# An antibody Fv against a Bacilli DnaJ domain

The target was a DnaJ domain-containing protein from Bacilli, possibly just one domain of it. The site comprised its last helix, the tail beyond it and the nearby N-terminus.

Target: MNNTEFYDRLGVSKNASPDEIKKAYRKLSKKYHPDINKDPGAEDKYKEVQEAYETLSDPQKRSAYYQYGPA

Starting Fv: VH: EVQLVESGPALVKPTQTLTLTCSFSGFSLSTSNLGISWIRQPPGKALEWLALINLEDIYPYITYSSSLKTRLTISKDTSKSQVVLTMTNMDPVDTATYYCAREFRDEVRGRPGFDLWGRGTLVTVSS VL: QPVLTQPPSASGTPGQRVTISCSGSSSNKNVIGISWYQQVPGTAPKLLIYGNSNRHSGVPDRFSGSKSATSASLAISGLQSEDEADYYCAAVIYGSTVVFVFGGGTKLTVL

Structure prediction before any mutation:
């Protein structure tokens, strides 16, 4: 398996810079925020976006994700 | 031929720092799914993992045994095809055979294994 | 630090099937793979199984691995005298850093 799922969740490339990851996170987090978006599945998307960002925003966790995939 | 060879002192006195070198050959450092670990085995006892360093540089990664991390430093010298482990404040309980081993990660799922081992080197810690 | 528990010993007669268990704490959701190693006394370990059930290249298909939620097993079918060795499981634990943990080992005797 290519370990690309978290990048795909944020709509960024595997080579995305920290700034690109942060910008994508902010855009998607606002889009799916429970106070704004009441569509079915929005809360699950919001949680998926949060999980991806928590991993990809930390250099140590990002490297572990690159080496071993998701926990 | 692909191999790993451990080198270092056979005898160390208590409190001294141990330095071990893993020399590797027959595979490229640019291979992104490889790492080198140190693993030890006291005579007649179980294997104990000590440390890992990945060989590629895009996402550098070093990790240590939680119980020993204050005593361990792992580093690499890619120009010499070597990985070096230092372990401070040696004690007679640290007497063991020390192995270096190559970690691969399965391309499909990133599942790791130690697929290549050196012969090991016995280090005795004694007054 | 997680502990992997193996029985200290196992035995069988030639041609039989033997299983060796490897169990950790019930909360080890962070285990991302189990590997198994054979160590003939006086030699370095040799990889048998990685990723719970994948045989390493050159390993006979009479060696197999499996994993449930809380434990893993190595099975050896068609037991042979050269299978007499020590067997170790290892887990990769995904915590704040990734660490590796070996089980205590199982001495297999072929009767």
């Amino acid at each position: 398996m290519n370990n690309t799922e978290f990048y795909d969740r944020l709509g960024v490339s595997k080579n995305a810079s920290p700034d690109e990851i942060k910008k994508a996170y902010r855009k998607l987090s606002k889009k799916y925020h429970p106070d704004i978006n009441k569509d079915p599945g929005a809360e699950d998307k919001y949680k998926e976006v949060q999980e991806a960002y928590e991993t990809l925003s930390d250099p140590q966790k990002r490297s572990a994700y690159y080496q071993y995939g998701p926990a | 031929e692909v191999q790993l060879v451990e080198s270092g002192p056979a005898l160390v006195k208590p409190t001294q720092t141990l330095t071990l070198t893993c020399s590797f050959s027959g595979f490229s450092l640019s291979t992104s799914n490889l790492g080198i670990s140190w693993i030890r085995q006291p005579p007649g006892k179980a294997l104990e993992w000590l440390a890992l360093i990945n060989l590629e540089d895009i996402y550098p990664y070093i990790t240590y045994s939680s119980s020993l991390k204050t005593r361990l430093t792992i580093s690499k010298d890619t120009s010499k095809s070597q990985v070096v482990l230092t372990m401070t404040n040696m004690d007679p309980v640290d007497t063991a055979t020390y192995y270096c081993a190559r970690e691969f990660r399965d391309e499909v799922r990133g599942r790791p294994g130690f697929d290549l081992w050196g012969r090991g080197t016995l280090v005795t810690v004694s007054s | 630090q997680p502990v992997l528990t193996q029985p200290p010993s196992a035995s069988g007669t030639p041609g039989q099937r033997v299983t060796i268990s490897c169990s950790g704490s019930s909360s080890n959701k962070n285990v991302i793979g189990i590997s198994w190693y054979q160590q003939v006394p006086g030699t370095a370990p040799k990889l048998l199984i990685y990723g719970n059930s994948n045989r390493h290249s050159g390993v006979p298909d009479r060696f197999s691995g499996s994993k449930s939620a809380t434990s893993a097993s190595l099975a050896i079918s068609g037991l042979q005298s050269e299978d007499e060795a020590d067997y170790y499981c290892a887990a990769v634990i995904y915590g704040s850093t990734v660490v590796f943990v070996f089980g205590g080992g199982t001495k297999l005797t072929v009767l």

All structures and changes in binding described here were predicted, not measured. Residues are numbered sequentially along each chain, without an antibody scheme. Binder residues carry HC (heavy chain) or LC (light chain), and unprefixed residues are the target's.

## CDR-H3, CDR-H2 and CDR-L3

In round 1, HC R109T in CDR-H3 reduced predicted binding relative to the starting design. The arginine had only grazed M1 and Y68. The threonine variant could not be placed reliably on the target, and such faint contacts did not explain the loss.

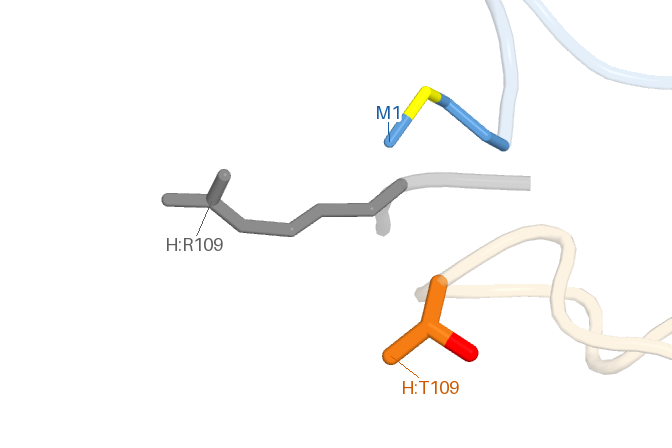
HC R109T near target M1, with the old side chain gray, the new one orange and target residues blue. Here and below, any dashes link polar atoms that lie close in one sampled model; some don't hold up in repeat predictions, and the text doesn't count them.

Round 2 combined HC Y59F/E103W/G110R, and predicted binding fell sharply. HC Y59 in CDR-H2 had lain against R62, S63 and Y66, hydrogen bonding to R62 and the K14 backbone. In CDR-H3, HC E103 had hydrogen bonded to Y68, while HC G110 skimmed Q67 and Y68. Lost polar groups or added bulk could have been responsible, but no dependable complex emerged.

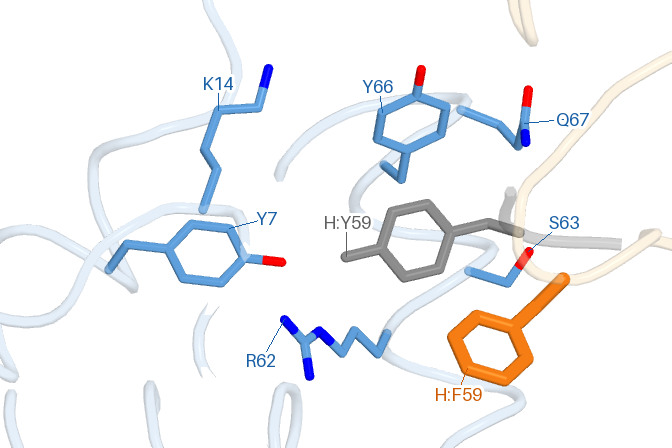
HC Y59F laid onto the earlier pose, near target K14, R62, S63 and Y66.

HC Y59L/R105S with LC Y94P, in round 3, was predicted to weaken binding greatly. Besides the CDR-H2 tyrosine, this removed a CDR-H3 arginine that hydrogen bonded to Q67 and Y68, and a CDR-L3 tyrosine that reached the tail. The pose became uncertain, and no single mutation could be blamed.

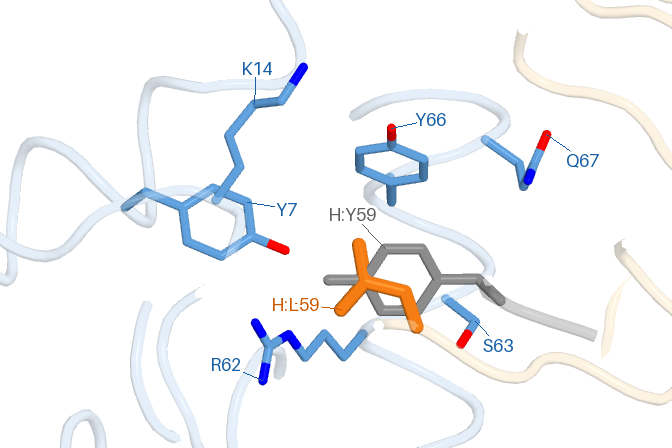
HC Y59L near target K14, R62, S63 and Y66.

Round 4 tested LC Y94I alone, and predicted binding was reduced. The tyrosine had hydrogen bonded to the backbone of A64, Y65 and G69 and rested against A64, Y68, P70 and A71. No trustworthy pose remained. Isoleucine is shorter and has no side-chain donor, so it probably could not engage the exposed backbone at the helix end.

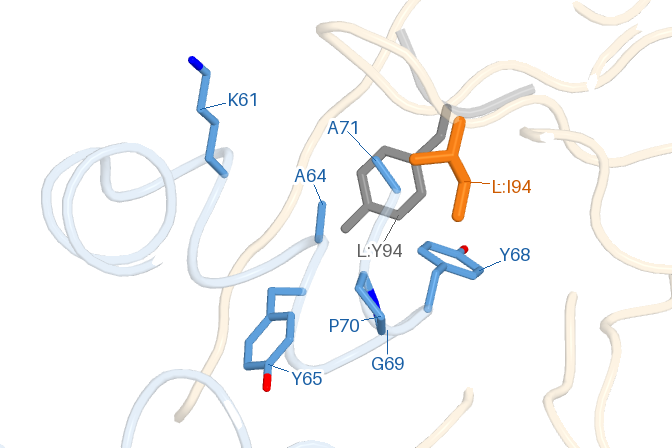
LC Y94I beside target A64, Y65 and Y68 through A71.

With HC L52S/R105H and LC Y94E in round 5, predicted binding dropped steeply. HC L52 in CDR-H2 had merely brushed Y68, but the other mutations again replaced long hydrogen-bond donors. That may have mattered, although the binding geometry was unresolved. The starting design remained the best design so far.

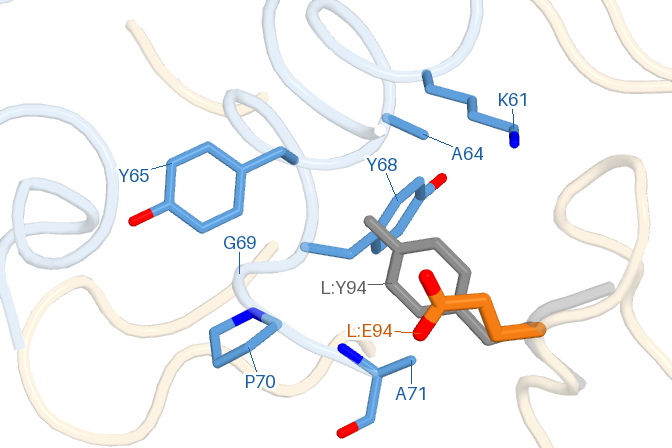
LC Y94E laid onto the earlier pose, beside target A64, Y65 and Y68 through A71.

## CDR-H3 and CDR-L3 around the target's termini

Round 6 introduced HC P112I in CDR-H3, which improved predicted binding and was carried forward. Both proline and isoleucine lay against Y68. The larger branched side chain may have fitted the ring better, or removing proline may have let the loop settle differently. HC R109 gained contact with M1 and a hydrogen bond to the P70 backbone, while LC I32 lost Y68.

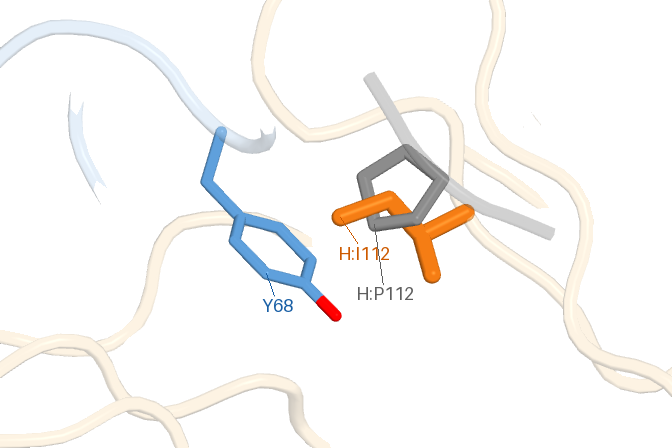
HC P112I beside target Y68.

In round 7, HC V108D/R109T with LC Y94R was predicted to strengthen binding, giving a new best design so far. HC 108 in CDR-H3 stayed marginal to M1, and HC T109 gave up the arginine's bond to P70. LC R94 kept a hydrogen bond to the G69 backbone and contact with A64, Y68 and A71. A long, positive donor plausibly suits the carbonyls there. HC N54 also gained a bond to Q67, and LC I32 regained Y68.

No mutation could take sole credit. HC R109T had been unfavorable alone in round 1, so either its effect depended on context or the other mutations outweighed it.

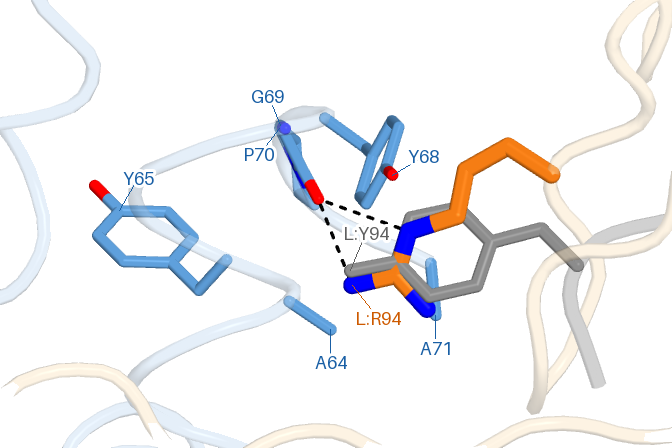
LC Y94R near target A64, Y68, G69, P70 and A71.

HC D108Y/I112V with LC V98P, in round 8, greatly reduced predicted binding. HC D108 had hardly met M1, whereas HC I112 and LC V98 in CDR-L3 both touched Y68. A smaller valine and a backbone-restricting proline may have loosened the enclosure of that ring, but no convincing pose was available to show it.

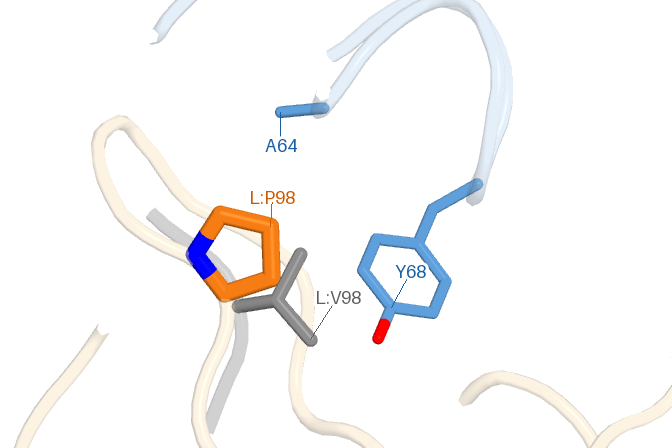
LC V98P near target A64 and Y68.

## CDR-H1, CDR-H2 and CDR-L1 along the helix

Round 9 tried HC N33K in CDR-H1, and predicted binding was reduced. The asparagine had scarcely reached Q67, while the longer lysine touched Y66 and Q67 and hydrogen bonded to the Y66 backbone. LC R94 lost contact with Y68, but the contacts did not clearly explain the result. Added contacts alone were no guarantee of improvement.

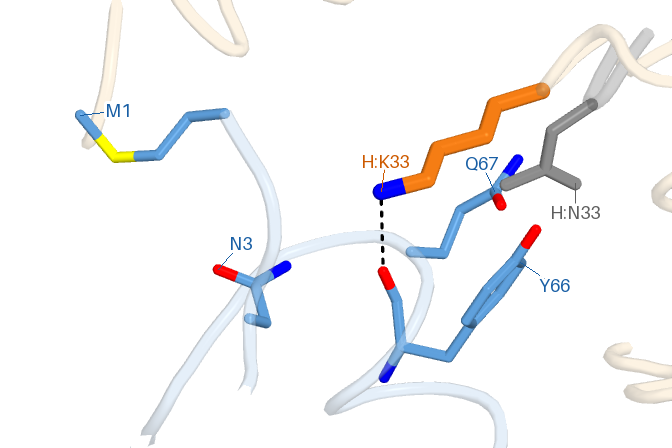
HC N33K near target Y66 and Q67, with the old binder laid onto the new pose.

In round 10, HC N33Q/N54F/Y61F improved predicted binding and became the best design so far. HC Q33 made no lasting contact. In CDR-H2, HC F54 exchanged the asparagine's hydrogen bond to Q67 for a broad contact with S63, Q67 and Y68, while HC E103 picked up a bond to Q67. HC F61 covered Q60, A64 and Y68 as the tyrosine had, so the hydroxyl seemed dispensable. LC F100 gained Y68, and LC R94 lost A64 and Y68. More aromatic cover on the helix was a plausible cause, though no mutation was isolated.

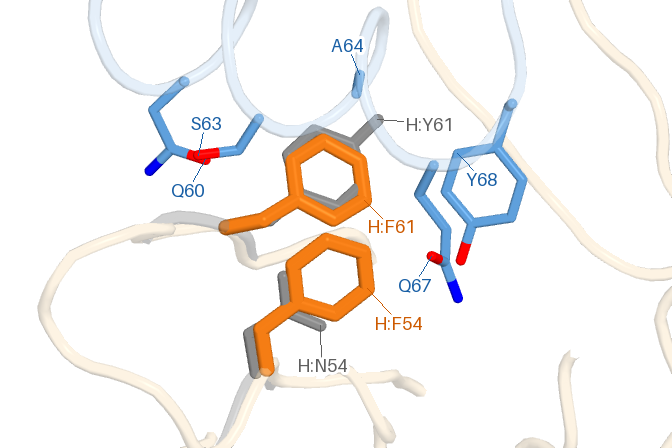
HC Y61F and HC N54F near target Q60, S63, A64, Q67 and Y68.

Round 11 paired HC L52P/D108N with LC I32V, and predicted binding weakened markedly. HC L52 and HC D108 had been peripheral to Y68 and M1 respectively, while LC I32 in CDR-L1 touched Y68 directly. Proline might have distorted CDR-H2, or valine left a gap, but the complex was too uncertain to tell.

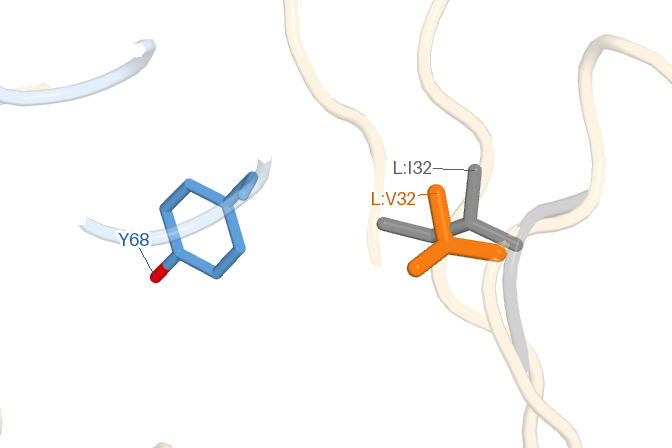
LC I32V laid onto the earlier pose, beside target Y68.

HC E56D in CDR-H2, round 12, left predicted binding essentially unchanged and was not kept. Neither acid made a persistent target contact, consistent with little effect from shortening it. The loss of contacts from HC P60 to P59 and from LC R94 to P70 had no evident cost.

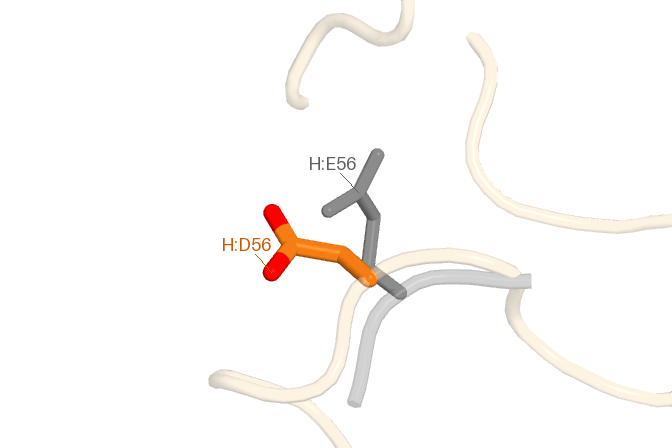
HC E56D, with no target residue close enough to be drawn.

## The helix face and the tail

In round 13, HC L52A/E103Y with LC R94V strongly reduced predicted binding. Alongside trimming the peripheral leucine, this replaced the glutamate that hydrogen bonded to Q67 and Y68 and the arginine that bonded to the G69 backbone. Losing either polar anchor could have hurt, but the variant had no credible pose.

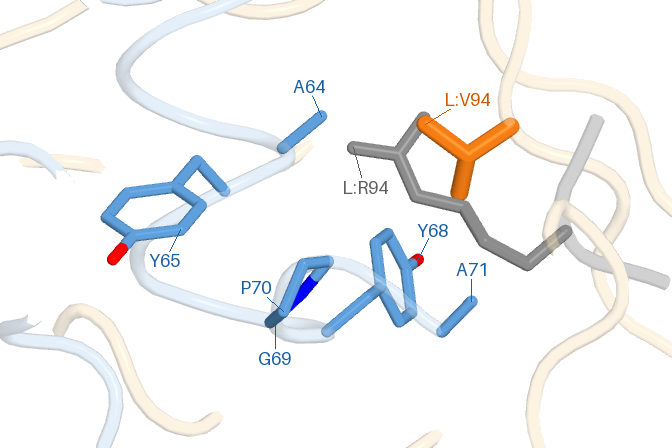
LC R94V beside target Y68, G69, P70 and A71.

Round 14 made the single mutation HC F61S, which was predicted to weaken binding greatly. The ring had spanned Q60, A64 and Y68, whereas serine touched only S63. The binder shifted, with HC F54 losing S63 and Y68 and HC Y59 leaving Y66 for P18. Since tyrosine and phenylalanine both served here, a large ring probably helped seat CDR-H2 on the helix.

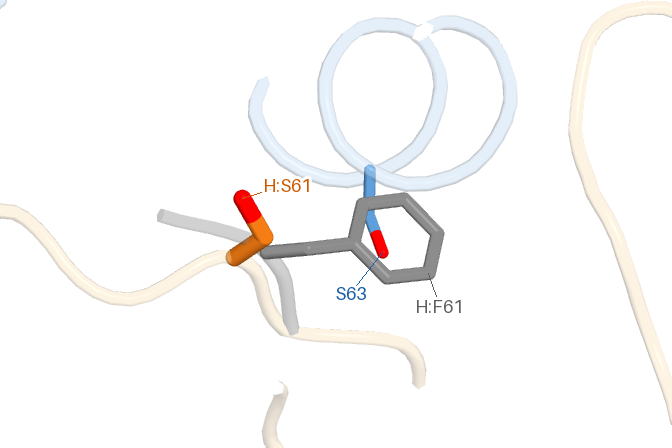
HC F61S near target S63, with the old binder laid onto the new pose.

LC R94E, alone in round 15, brought a large fall in predicted binding. Glutamate touched Y68 and A71 but lost the arginine's contact with P70 and its hydrogen bond to the G69 backbone. A carboxylate cannot normally donate to carbonyls, and its charge probably suited the helix's partially negative C-terminal end poorly.

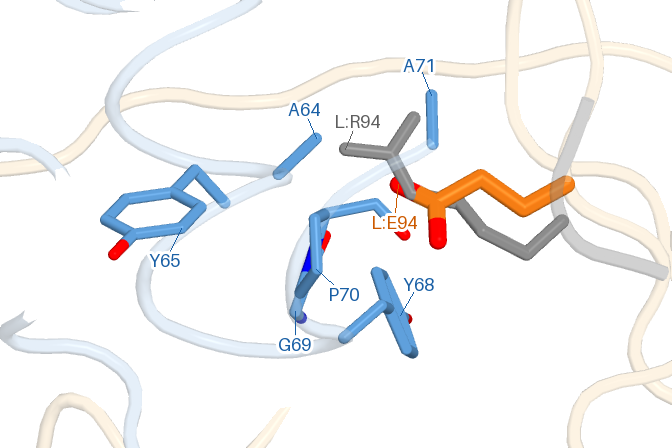
LC R94E beside target Y68, G69, P70 and A71.

Round 16 combined HC I112N with LC R94K/S96T, and predicted binding was much reduced. HC N112 only skirted Q67 and Y68, where isoleucine had sat against the ring. LC K94 hydrogen bonded to the backbone of Y68, G69 and P70, while LC T96 in CDR-L3 lost the serine's faint contact with A71. HC E103 also lost its bond to Q67. Because lysine still engaged the tail, lost hydrophobic contact at HC 112 was a plausible but unisolated cause.

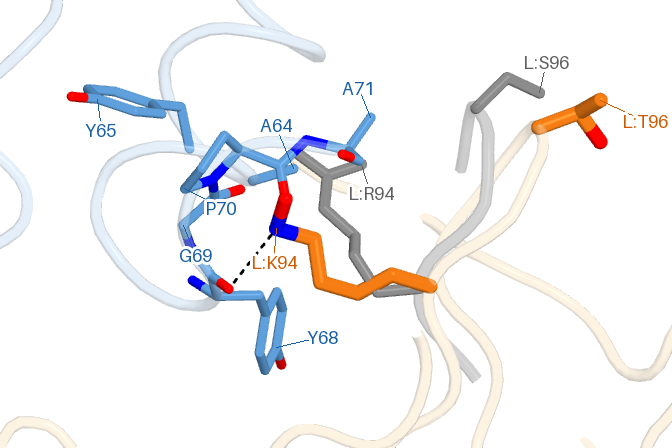
LC R94K and LC S96T near target Y68, G69, P70 and A71.

## The whole interface

The best design overall came from round 10 and carried HC N33Q/N54F/Y61F/V108D/R109T/P112I and LC Y94R. Its predicted binding was greatly improved over the start, and its interface was modelled with confidence.

Final Fv: VH: EVQLVESGPALVKPTQTLTLTCSFSGFSLSTSQLGISWIRQPPGKALEWLALIFLEDIYPFITYSSSLKTRLTISKDTSKSQVVLTMTNMDPVDTATYYCAREFRDEDTGRIGFDLWGRGTLVTVSS VL: QPVLTQPPSASGTPGQRVTISCSGSSSNKNVIGISWYQQVPGTAPKLLIYGNSNRHSGVPDRFSGSKSATSASLAISGLQSEDEADYYCAAVIRGSTVVFVFGGGTKLTVL

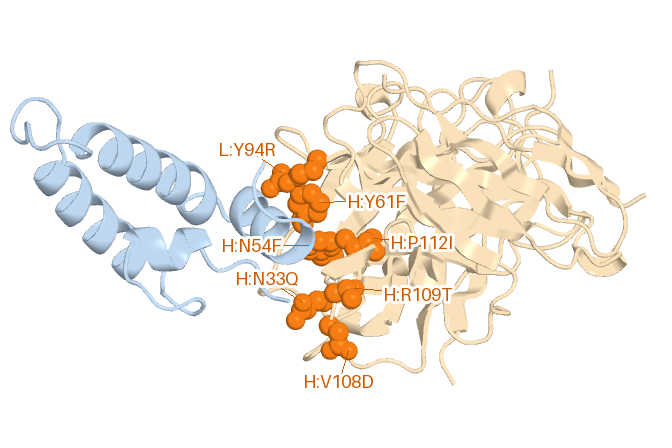
The final complex, with the target pale blue, the binder pale orange and side chains that differ from the start as orange spheres.

The predictions favored enclosing Y68 with hydrophobic side chains: HC F54, F61 and I112 together with LC I32, V92, V98 and F100. Along the helix they favored aromatic rings, most clearly at HC 61, with HC Y59 against Y66. Polar anchors completed the fit, with HC E103 hydrogen bonding to Q67 and Y68, HC R105 to the M1 and Q67 backbone, and the main chain of HC P60, I62 and E107 to S63, Q60 and M1 respectively. At the tail, they favored a long donor at LC 94, such as arginine, reaching the G69 backbone.

The clearest things to avoid were a small polar residue at HC 61 and an acidic or branched aliphatic one at LC 94. Replacing HC Y59, E103 or R105, shrinking HC I112 and introducing prolines were also disfavored, though only ever in combination with other mutations.